The target is an Acb2/Tad1 hairpin domain-containing protein from Alphaproteobacteria.

Target sequence: MAEHQGLPVAGYRPQSDDKVALVNRNKEMEERVLRLLDDLAATAAPGVVDQRWYAIGRAHIEQGFMAVNRAIFQPARVALPAEEK

Starting antibody Fv, numbered sequentially along each chain: VH: QVQLQQSGPELVRPGVSVKISCKGSGYDFTDYPIHWVKQSHAKSLEWIGVFRKGYGIINYNQKFKGRATMTVDKSSSTAYMELARLTSEDSAIYYCARTTRRGFDAPLKIYWGQGTSVTVSS VL: DIVLTQSPASLAVSLGQRATISCRASESVTHEDYKALNWFQQKPGQPPKLLISAASTLASGVPARFIGSGSGTDFSLNIHPVEEDDTAMYFCQQNYKKPWTFGGGTKLEIK

Structure prediction before any mutation:
């Protein structure tokens, strides 16, 4: 079973094909949800959509998918450099 | 680049209908809001409405409600606007336009078709 | 419907000078700090082109010499310096309350 090469970032692990597939599916769904939000911004009159709550909702959606994808990838905590002395 | 191609000029008699097509590139073209705009005479612009299938965005200018019908065909990446019971006042250039905007803080982007000339003559 | 009144109806400006086009709305088109007034340019035989959204936000690829301003019911488009390519019709448009409506247009010519 081949593993995808990870980014050279501390705590990052090579990911299995199964985990990558799950995250790719989540990314697709996130894109679909964000496009619905884009449609609101492109077509709604200003008074129909409270722009502050829209911005809060959009950020929470993005953060939610980021968190769920993190739960799948399970990055490790990094070791700190040894202190001198 | 997004390219919208509209159907060719129409010459019709009063009382009939015309159906104008607006074809975009890419299979997801009909998943975006599509507006229709009428331009009669050199200066007059009128918004006919906006349609976005699957999201419930269907808004007609009341002036055209009951005569204009906006639809899409996903398999052909084409949007349509049909205008019924034509009179000489309907002689105009009709445009389709796709809009997108990544939130209220982002610039609005609009991609227009080339326009379809409709002439209603007795 | 919100009526947009543009002035002047036509304007002739020397190359390099300033052109000012006004748009007055029959009622306020500002919701909180969002100014729902756009500007379009239209050259003969072409569809309209978005220049400015939200009163002052420049559309992608539009030169900075196009400057939109205003609030409430009174808005303006300033073009400075005017270039030969600026010969066109200019329309304001409101997206504050449906139906969206347009101004009657201003013809700009370079003399």
């Amino acid at each position: 079973m081949a593993e995808h090469q990870g980014l050279p970032v501390a705590g990052y692990r090579p990911q299995s094909d199964d985990k990558v597939a799950l995250v790719n599916r989540n990314k697709e769904m996130e894109e679909r949800v964000l496009r619905l939000l884009d449609d609101l911004a492109a077509t709604a009159a200003p008074g129909v959509v409270d722009q502050r709550w829209y911005a809060i909702g959009r950020a929470h959606i993005e953060q939610g998918f980021m968190a769920v994808n993190r739960a799948i990838f399970q990055p490790a905590r990094v070791a700190l450099p040894a202190e001198e002395k | 680049q997004v390219q919208l191609q509209q159907s060719g000029p129409e010459l019709v008699r009063p009382g009939v209908s015309v159906k104008i097509s607006c074809k975009g590139s890419g299979y997801d073209f009909t998943d975006y809001p599509i507006h229709w705009v009428k331009q009669s005479h050199a200066k007059s612009l009128e918004w006919i409405g906006v349609f976005r299938k699957g999201y419930g965005i269907i808004n007609y200018n009341q002036k055209f409600k009951g005569r204009a019908t906006m639809t899409v065909d996903k398999s052909s990446s084409t949007a349509y606007m049909e205008l019924a019971r034509l009179t000489s006042e309907d002689s105009a250039i009709y445009y389709c336009a796709r809009t997108t905007r990544r939130g209220f803080d982002a610039p609005l982007k609009i991609y227009w078709g080339q326009g379809t000339s409709v002439t209603v003559s007795s | 419907d919100i009526v947009l009144t543009q002035s002047p109806a036509s304007l002739a400006v020397s190359l390099g000078q300033r052109a000012t086009i006004s748009c007055r709305a029959s009622e306020s088109v500002t919701h909180e700090d969002y100014k729902a007034l756009n500007w379009f340019q239209q050259k003969p035989g072409q569809p309209p082109k978005l220049l400015i959204s939200a009163a002052s936000t420049l559309a992608s690829g539009v030169p900075a010499r196009f400057i939109g301003s205003g609030s409430g019911t009174d808005f303006s488009l300033n073009i400075h310096p005017v270039e030969e390519d600026d010969t066109a019709m200019y329309f304001c448009q409101q997206n504050y309350k449906k139906p969206w409506t347009f101004g009657g247009g201003t013809k700009l010519e370079i003399k």

All structures and binding effects here are model predictions, and experiments might show something different.

The first design carries VH Y27W, which is predicted to boost binding and becomes the reference. Neither ring at this CDR-H1 position keeps a contact with the target, so the effect may be indirect. Elsewhere, VH Arg52 replaces other binder residues against target Thr43, and VL Tyr96 reaches target Pro46.

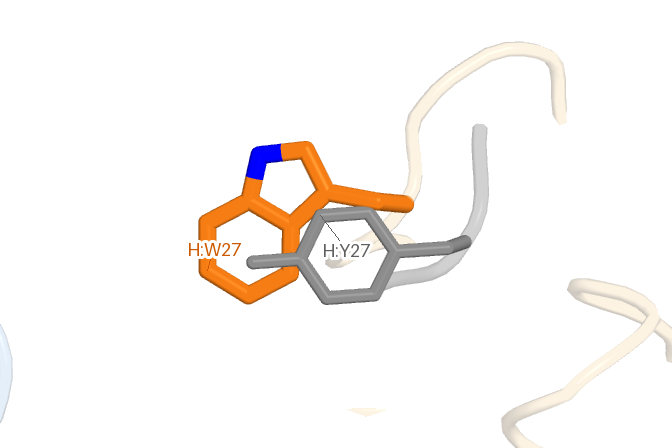
VH Y27W is shown with the old side chain gray and the new one orange; target residues, blue in close-ups, are too distant to be drawn here. Only one of the repeated predictions is pictured each time, with dashes for its possible hydrogen bonds; the text goes by what most predictions agree on, which may be fewer bonds.

With VH P33T, VL H31V and VL Y96L, the modelled interaction gets weaker, and the reference stands. VH Thr33 adds hydrogen bonds to target Asp39, but VL Val31 gives up the histidine's contacts with target Pro46 and Gly47. That loss, along with a broken salt bridge between VH Asp28 and target Arg35, may outweigh the gains.

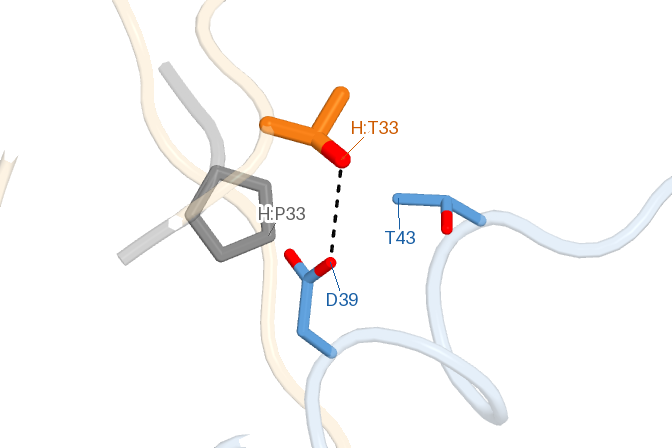
VH P33T is shown with target Asp39 and Thr43.

A design combining VH R102K, VL H31Y and VL A36Y is superior by the score, and all three substitutions carry forward. In CDR-L1, Tyr31 keeps the contacts with target Pro46 and Gly47, while Tyr36 offers Pro46 a ring in place of a methyl group. Aromatic faces suit proline, which could explain the gain, although no substitution is tested alone. VH Lys102 stays peripheral, like the arginine before it.

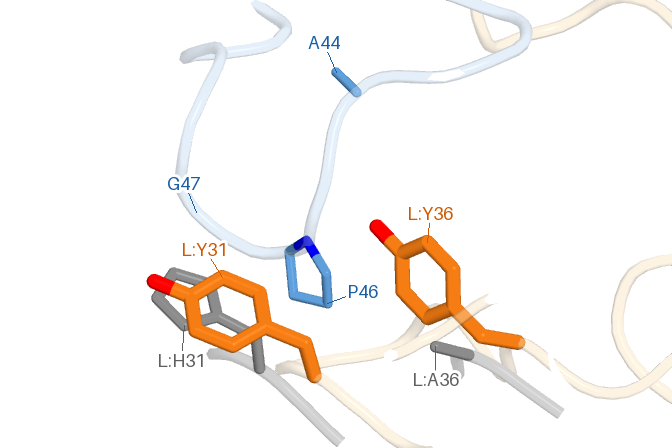
VL H31Y and A36Y appear beside target Ala44, Pro46 and Gly47.

VH Y55N, VH G103D and VL Y96R make the Fv far less likely to bind, by the model, and are discarded. The variant cannot be placed reliably, so only the old contacts offer clues. VH Tyr55 covers target Leu36, Asp39 and Leu40, a partly nonpolar patch that a small, polar asparagine would probably fill poorly. The other substitutions introduce charges near target Asp38 and Pro46.

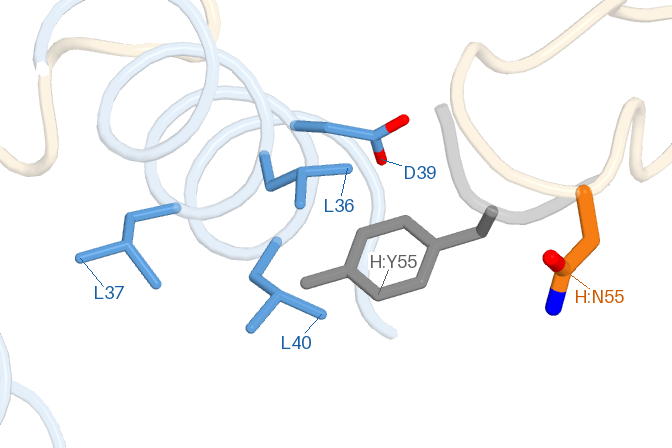
VH Y55N, laid onto the reference pose, is shown with target Leu36, Leu37, Asp39 and Leu40.

Together, VH K53R, VH T99I and VL Y34F are predicted to boost binding, giving a new reference. VL Phe34 rests against target Gln51, where the tyrosine had no lasting contact. VH Ile99 only grazes target Ala42, but its CDR-H3 neighbours Thr100 and Arg101 now engage target Asp38, the latter backbone to backbone. A better-seated loop may thus contribute, even though VH Arg53 brings a positive charge close to target Arg32.

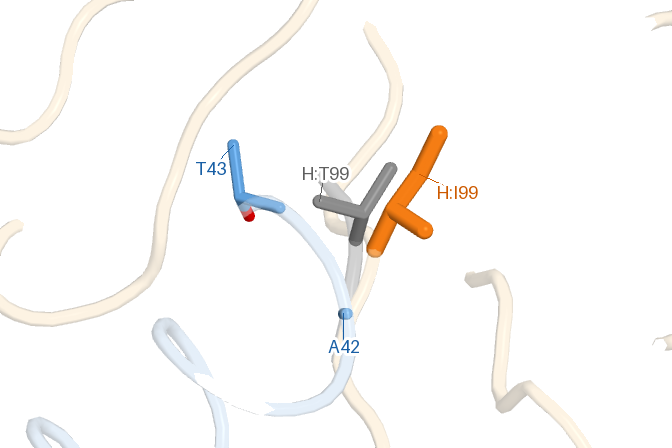
VH T99I is drawn with target Ala42 and Thr43.

The design with VH D28S, VH Y55H and VL Y36L is far inferior by the score and is set aside. VH Ser28 keeps a backbone hydrogen bond with target Arg35 but cannot replace the aspartate's salt bridge to target Arg32. VH His55 and VL Leu36 retain the tyrosines' partners. The lost charge pair and the smaller side chains are both plausible causes.

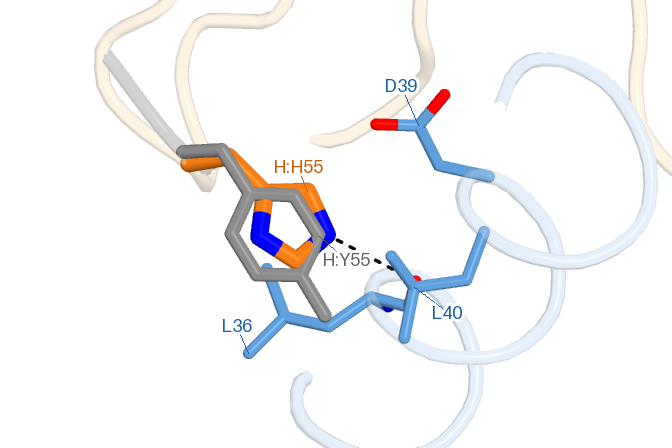
VH Y55H appears with target Leu36, Asp39 and Leu40.

When VH I99F, VL Y36F and VL Y96W are introduced, the modelled interaction gets much weaker, so the reference is unchanged. No dependable complex emerges. In the reference, both VL tyrosines lie against target Pro46, and VH Ile99 hardly reaches the target. The bulkier rings at VH 99 and VL 96 might crowd their loops.

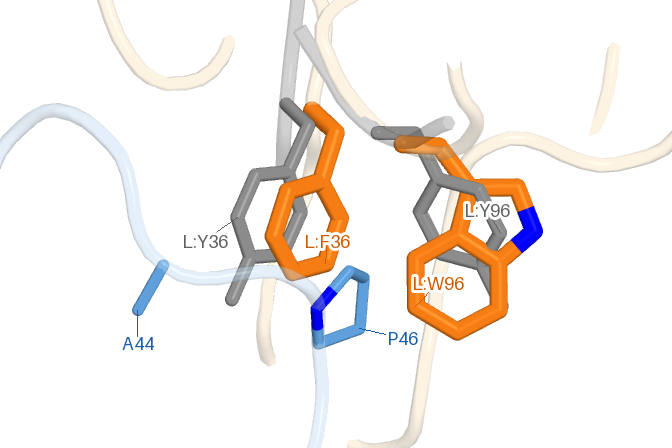
VL Y36F and Y96W, overlaid on the reference pose, are shown with target Ala44 and Pro46.

VH R101L is predicted to diminish binding sharply and is dropped. In the reference, this CDR-H3 arginine lies across target Ala41 and Ala42 and hydrogen-bonds to the target backbone at Asp38 and Ala41. With leucine, the model finds no convincing binding mode. Leucine offers nonpolar surface, so the arginine's reach and polar tip are probably what is missed.

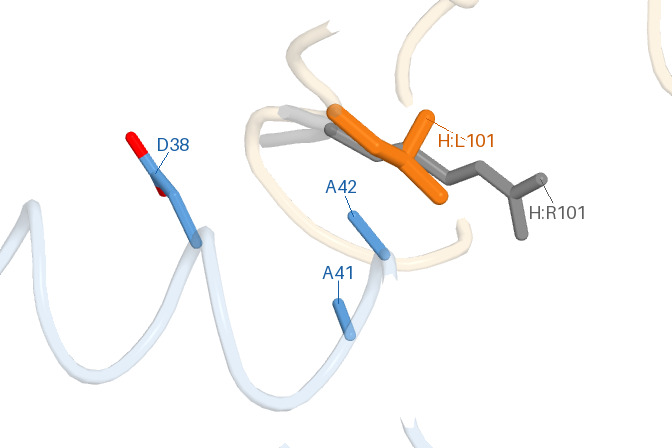
VH R101L is shown with target Asp38, Ala41 and Ala42.

A design bearing VH I99L, VH T100V and VL Y36A is much less likely to bind, by the model, and is not kept. VL Ala36 scarcely reaches target Pro46, while VH Leu99 remains marginal. VH Val100 loses the threonine's contact with target Asp38, and the backbone bond from VH Arg101 to that residue disappears too. Loosening at either site could be responsible.

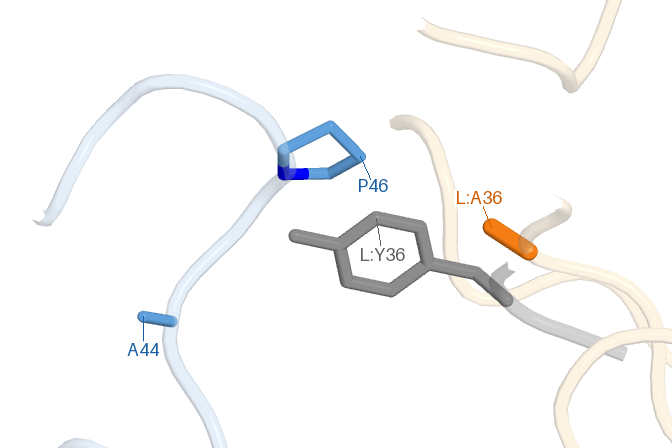
VL Y36A is drawn beside target Ala44 and Pro46.

With VH Y55F, VL Y36L and VL Y96V, the modelled interaction becomes far weaker, and the reference holds. The variant's placement is too uncertain to read new contacts. It removes two rings from around target Pro46 and a hydroxyl from the ring on target Leu36 and Leu40, but their effects cannot be separated.

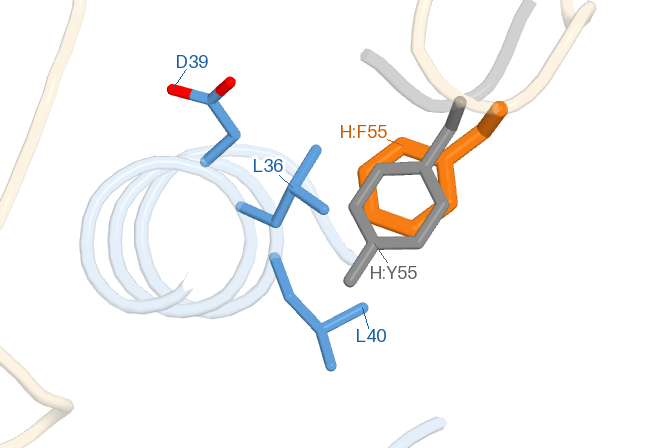
VH Y55F is shown with target Leu36, Asp39 and Leu40.

VH R52S gives a design that is far inferior by the score and is discarded. This CDR-H2 arginine lies against target Asp39 and Thr43 and forms a salt bridge with the aspartate. Serine manages only a hydrogen bond to Asp39, and CDR-H3 contacts with target Asp38 also vanish. A long, positive side chain appears to suit this acidic stretch of helix.

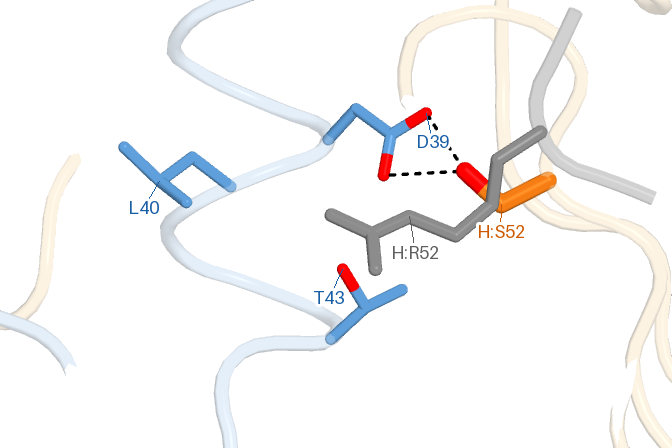
VH R52S appears with target Asp39, Leu40 and Thr43.

The combination of VH R52G, VH I99L and VL Y96P is predicted to diminish binding greatly, leaving the reference in place. There is no reliable complex to inspect. Glycine cannot form the salt bridge to target Asp39, a likely cost given the serine result, and proline removes a ring from target Pro46 and may distort CDR-L3.

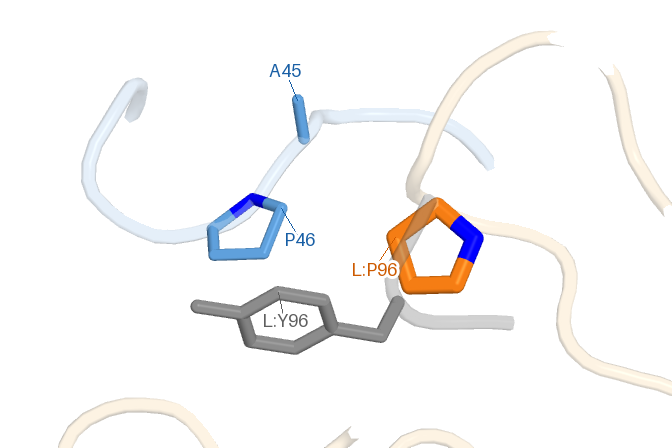
VL Y96P is drawn with target Ala45 and Pro46.

After VH Y55I, I99W and K102Y, the Fv is far less likely to bind, by the model, and none is retained. Its position on the target is unresolved. Of the residues replaced, only VH Tyr55 makes substantial contact, so losing that ring may matter, as may the added bulk in CDR-H3.

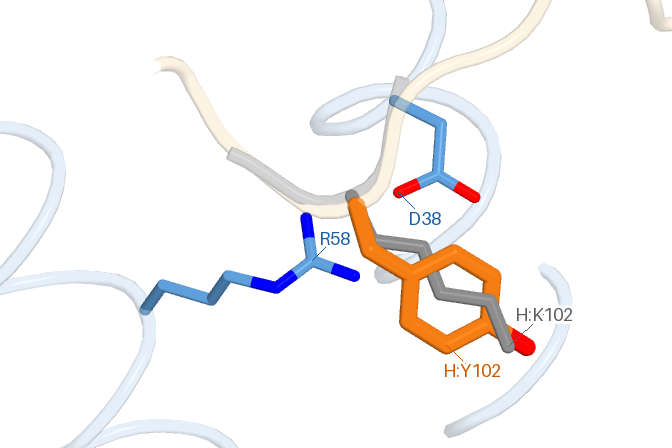
VH K102Y is shown with target Asp38 and Arg58.

VH R52T, K102R and F104L make the modelled interaction much weaker and are set aside. VH Thr52 still touches target Asp39 and Thr43 but has no salt bridge, again suggesting that charge matters. VH Arg102 stays peripheral. VH Leu104 keeps the phenylalanine's partners, target Ala41, Val49, Gln51 and Tyr54, though it may fill the space less well.

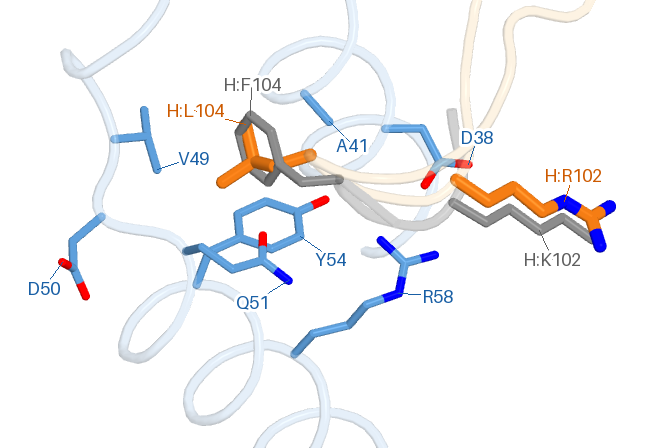
VH F104L and K102R appear with target residues including Asp38, Ala41, Val49, Gln51, Tyr54 and Arg58.

The design with VH W27Y, Y32I and K102R is far inferior by the score and is not adopted. VH Tyr27 meets target Arg35, whereas the tryptophan spans target Glu28, Glu31 and Arg32. VH Ile32 loses the tyrosine's contact with Arg35, and VH Arg102 approaches the like charge of target Arg58. Target Asp39 also switches its salt bridge from VH Arg52 to VH Arg98. Any of these shifts could contribute.

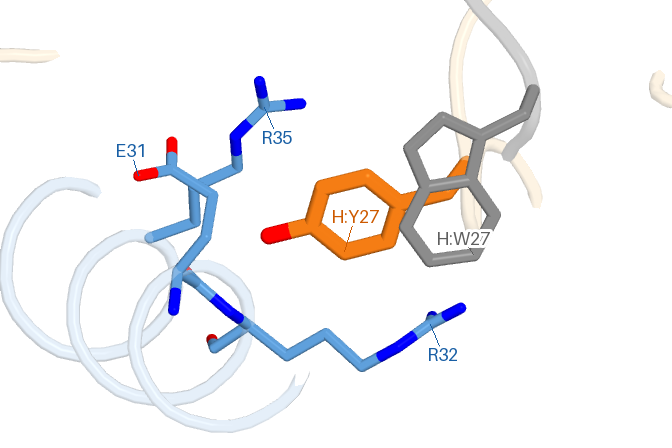
VH W27Y is shown with target Glu31, Arg32 and Arg35, with the old binder laid onto the new pose.

The best design overall is therefore the fifth, which carries VH Y27W, K53R, T99I and R102K with VL H31Y, Y34F and A36Y. It is predicted to bind far better than the starting Fv, and its interface is modelled with moderate confidence.

Its sequence is: VH: QVQLQQSGPELVRPGVSVKISCKGSGWDFTDYPIHWVKQSHAKSLEWIGVFRRGYGIINYNQKFKGRATMTVDKSSSTAYMELARLTSEDSAIYYCARITRKGFDAPLKIYWGQGTSVTVSS VL: DIVLTQSPASLAVSLGQRATISCRASESVTYEDFKYLNWFQQKPGQPPKLLISAASTLASGVPARFIGSGSGTDFSLNIHPVEEDDTAMYFCQQNYKKPWTFGGGTKLEIK

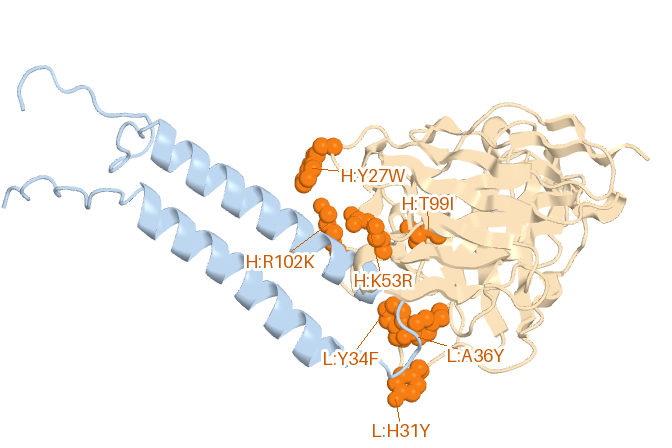
The whole final complex has the target in pale blue and the binder in pale orange, with side chains that differ from the start as orange spheres.

The predictions most clearly favor two arginines, each tested by a single substitution: VH Arg52 to pair with target Asp39, and VH Arg101 to lie over target Ala41 and Ala42 and bond to the helix backbone. They also favor tryptophan over tyrosine at VH 27, which in the best design covers target Glu28, Glu31 and Arg32.

Other preferences come from combined substitutions and are less certain. The target's Pro46 loop appears to want aromatic rings, supplied by VL Tyr31, Tyr36 and Tyr96. Rings also seem to suit VH 55, over target Leu36 and Leu40, and VH 104 and VL 34, near target Gln51. An acidic residue at VH 28 complements target Arg32, and threonine at VH 100 sits against target Asp38. The predictions argue against replacing either key arginine with a shorter, neutral residue, trimming the rings around target Pro46, or putting a bulky aromatic at VH 99.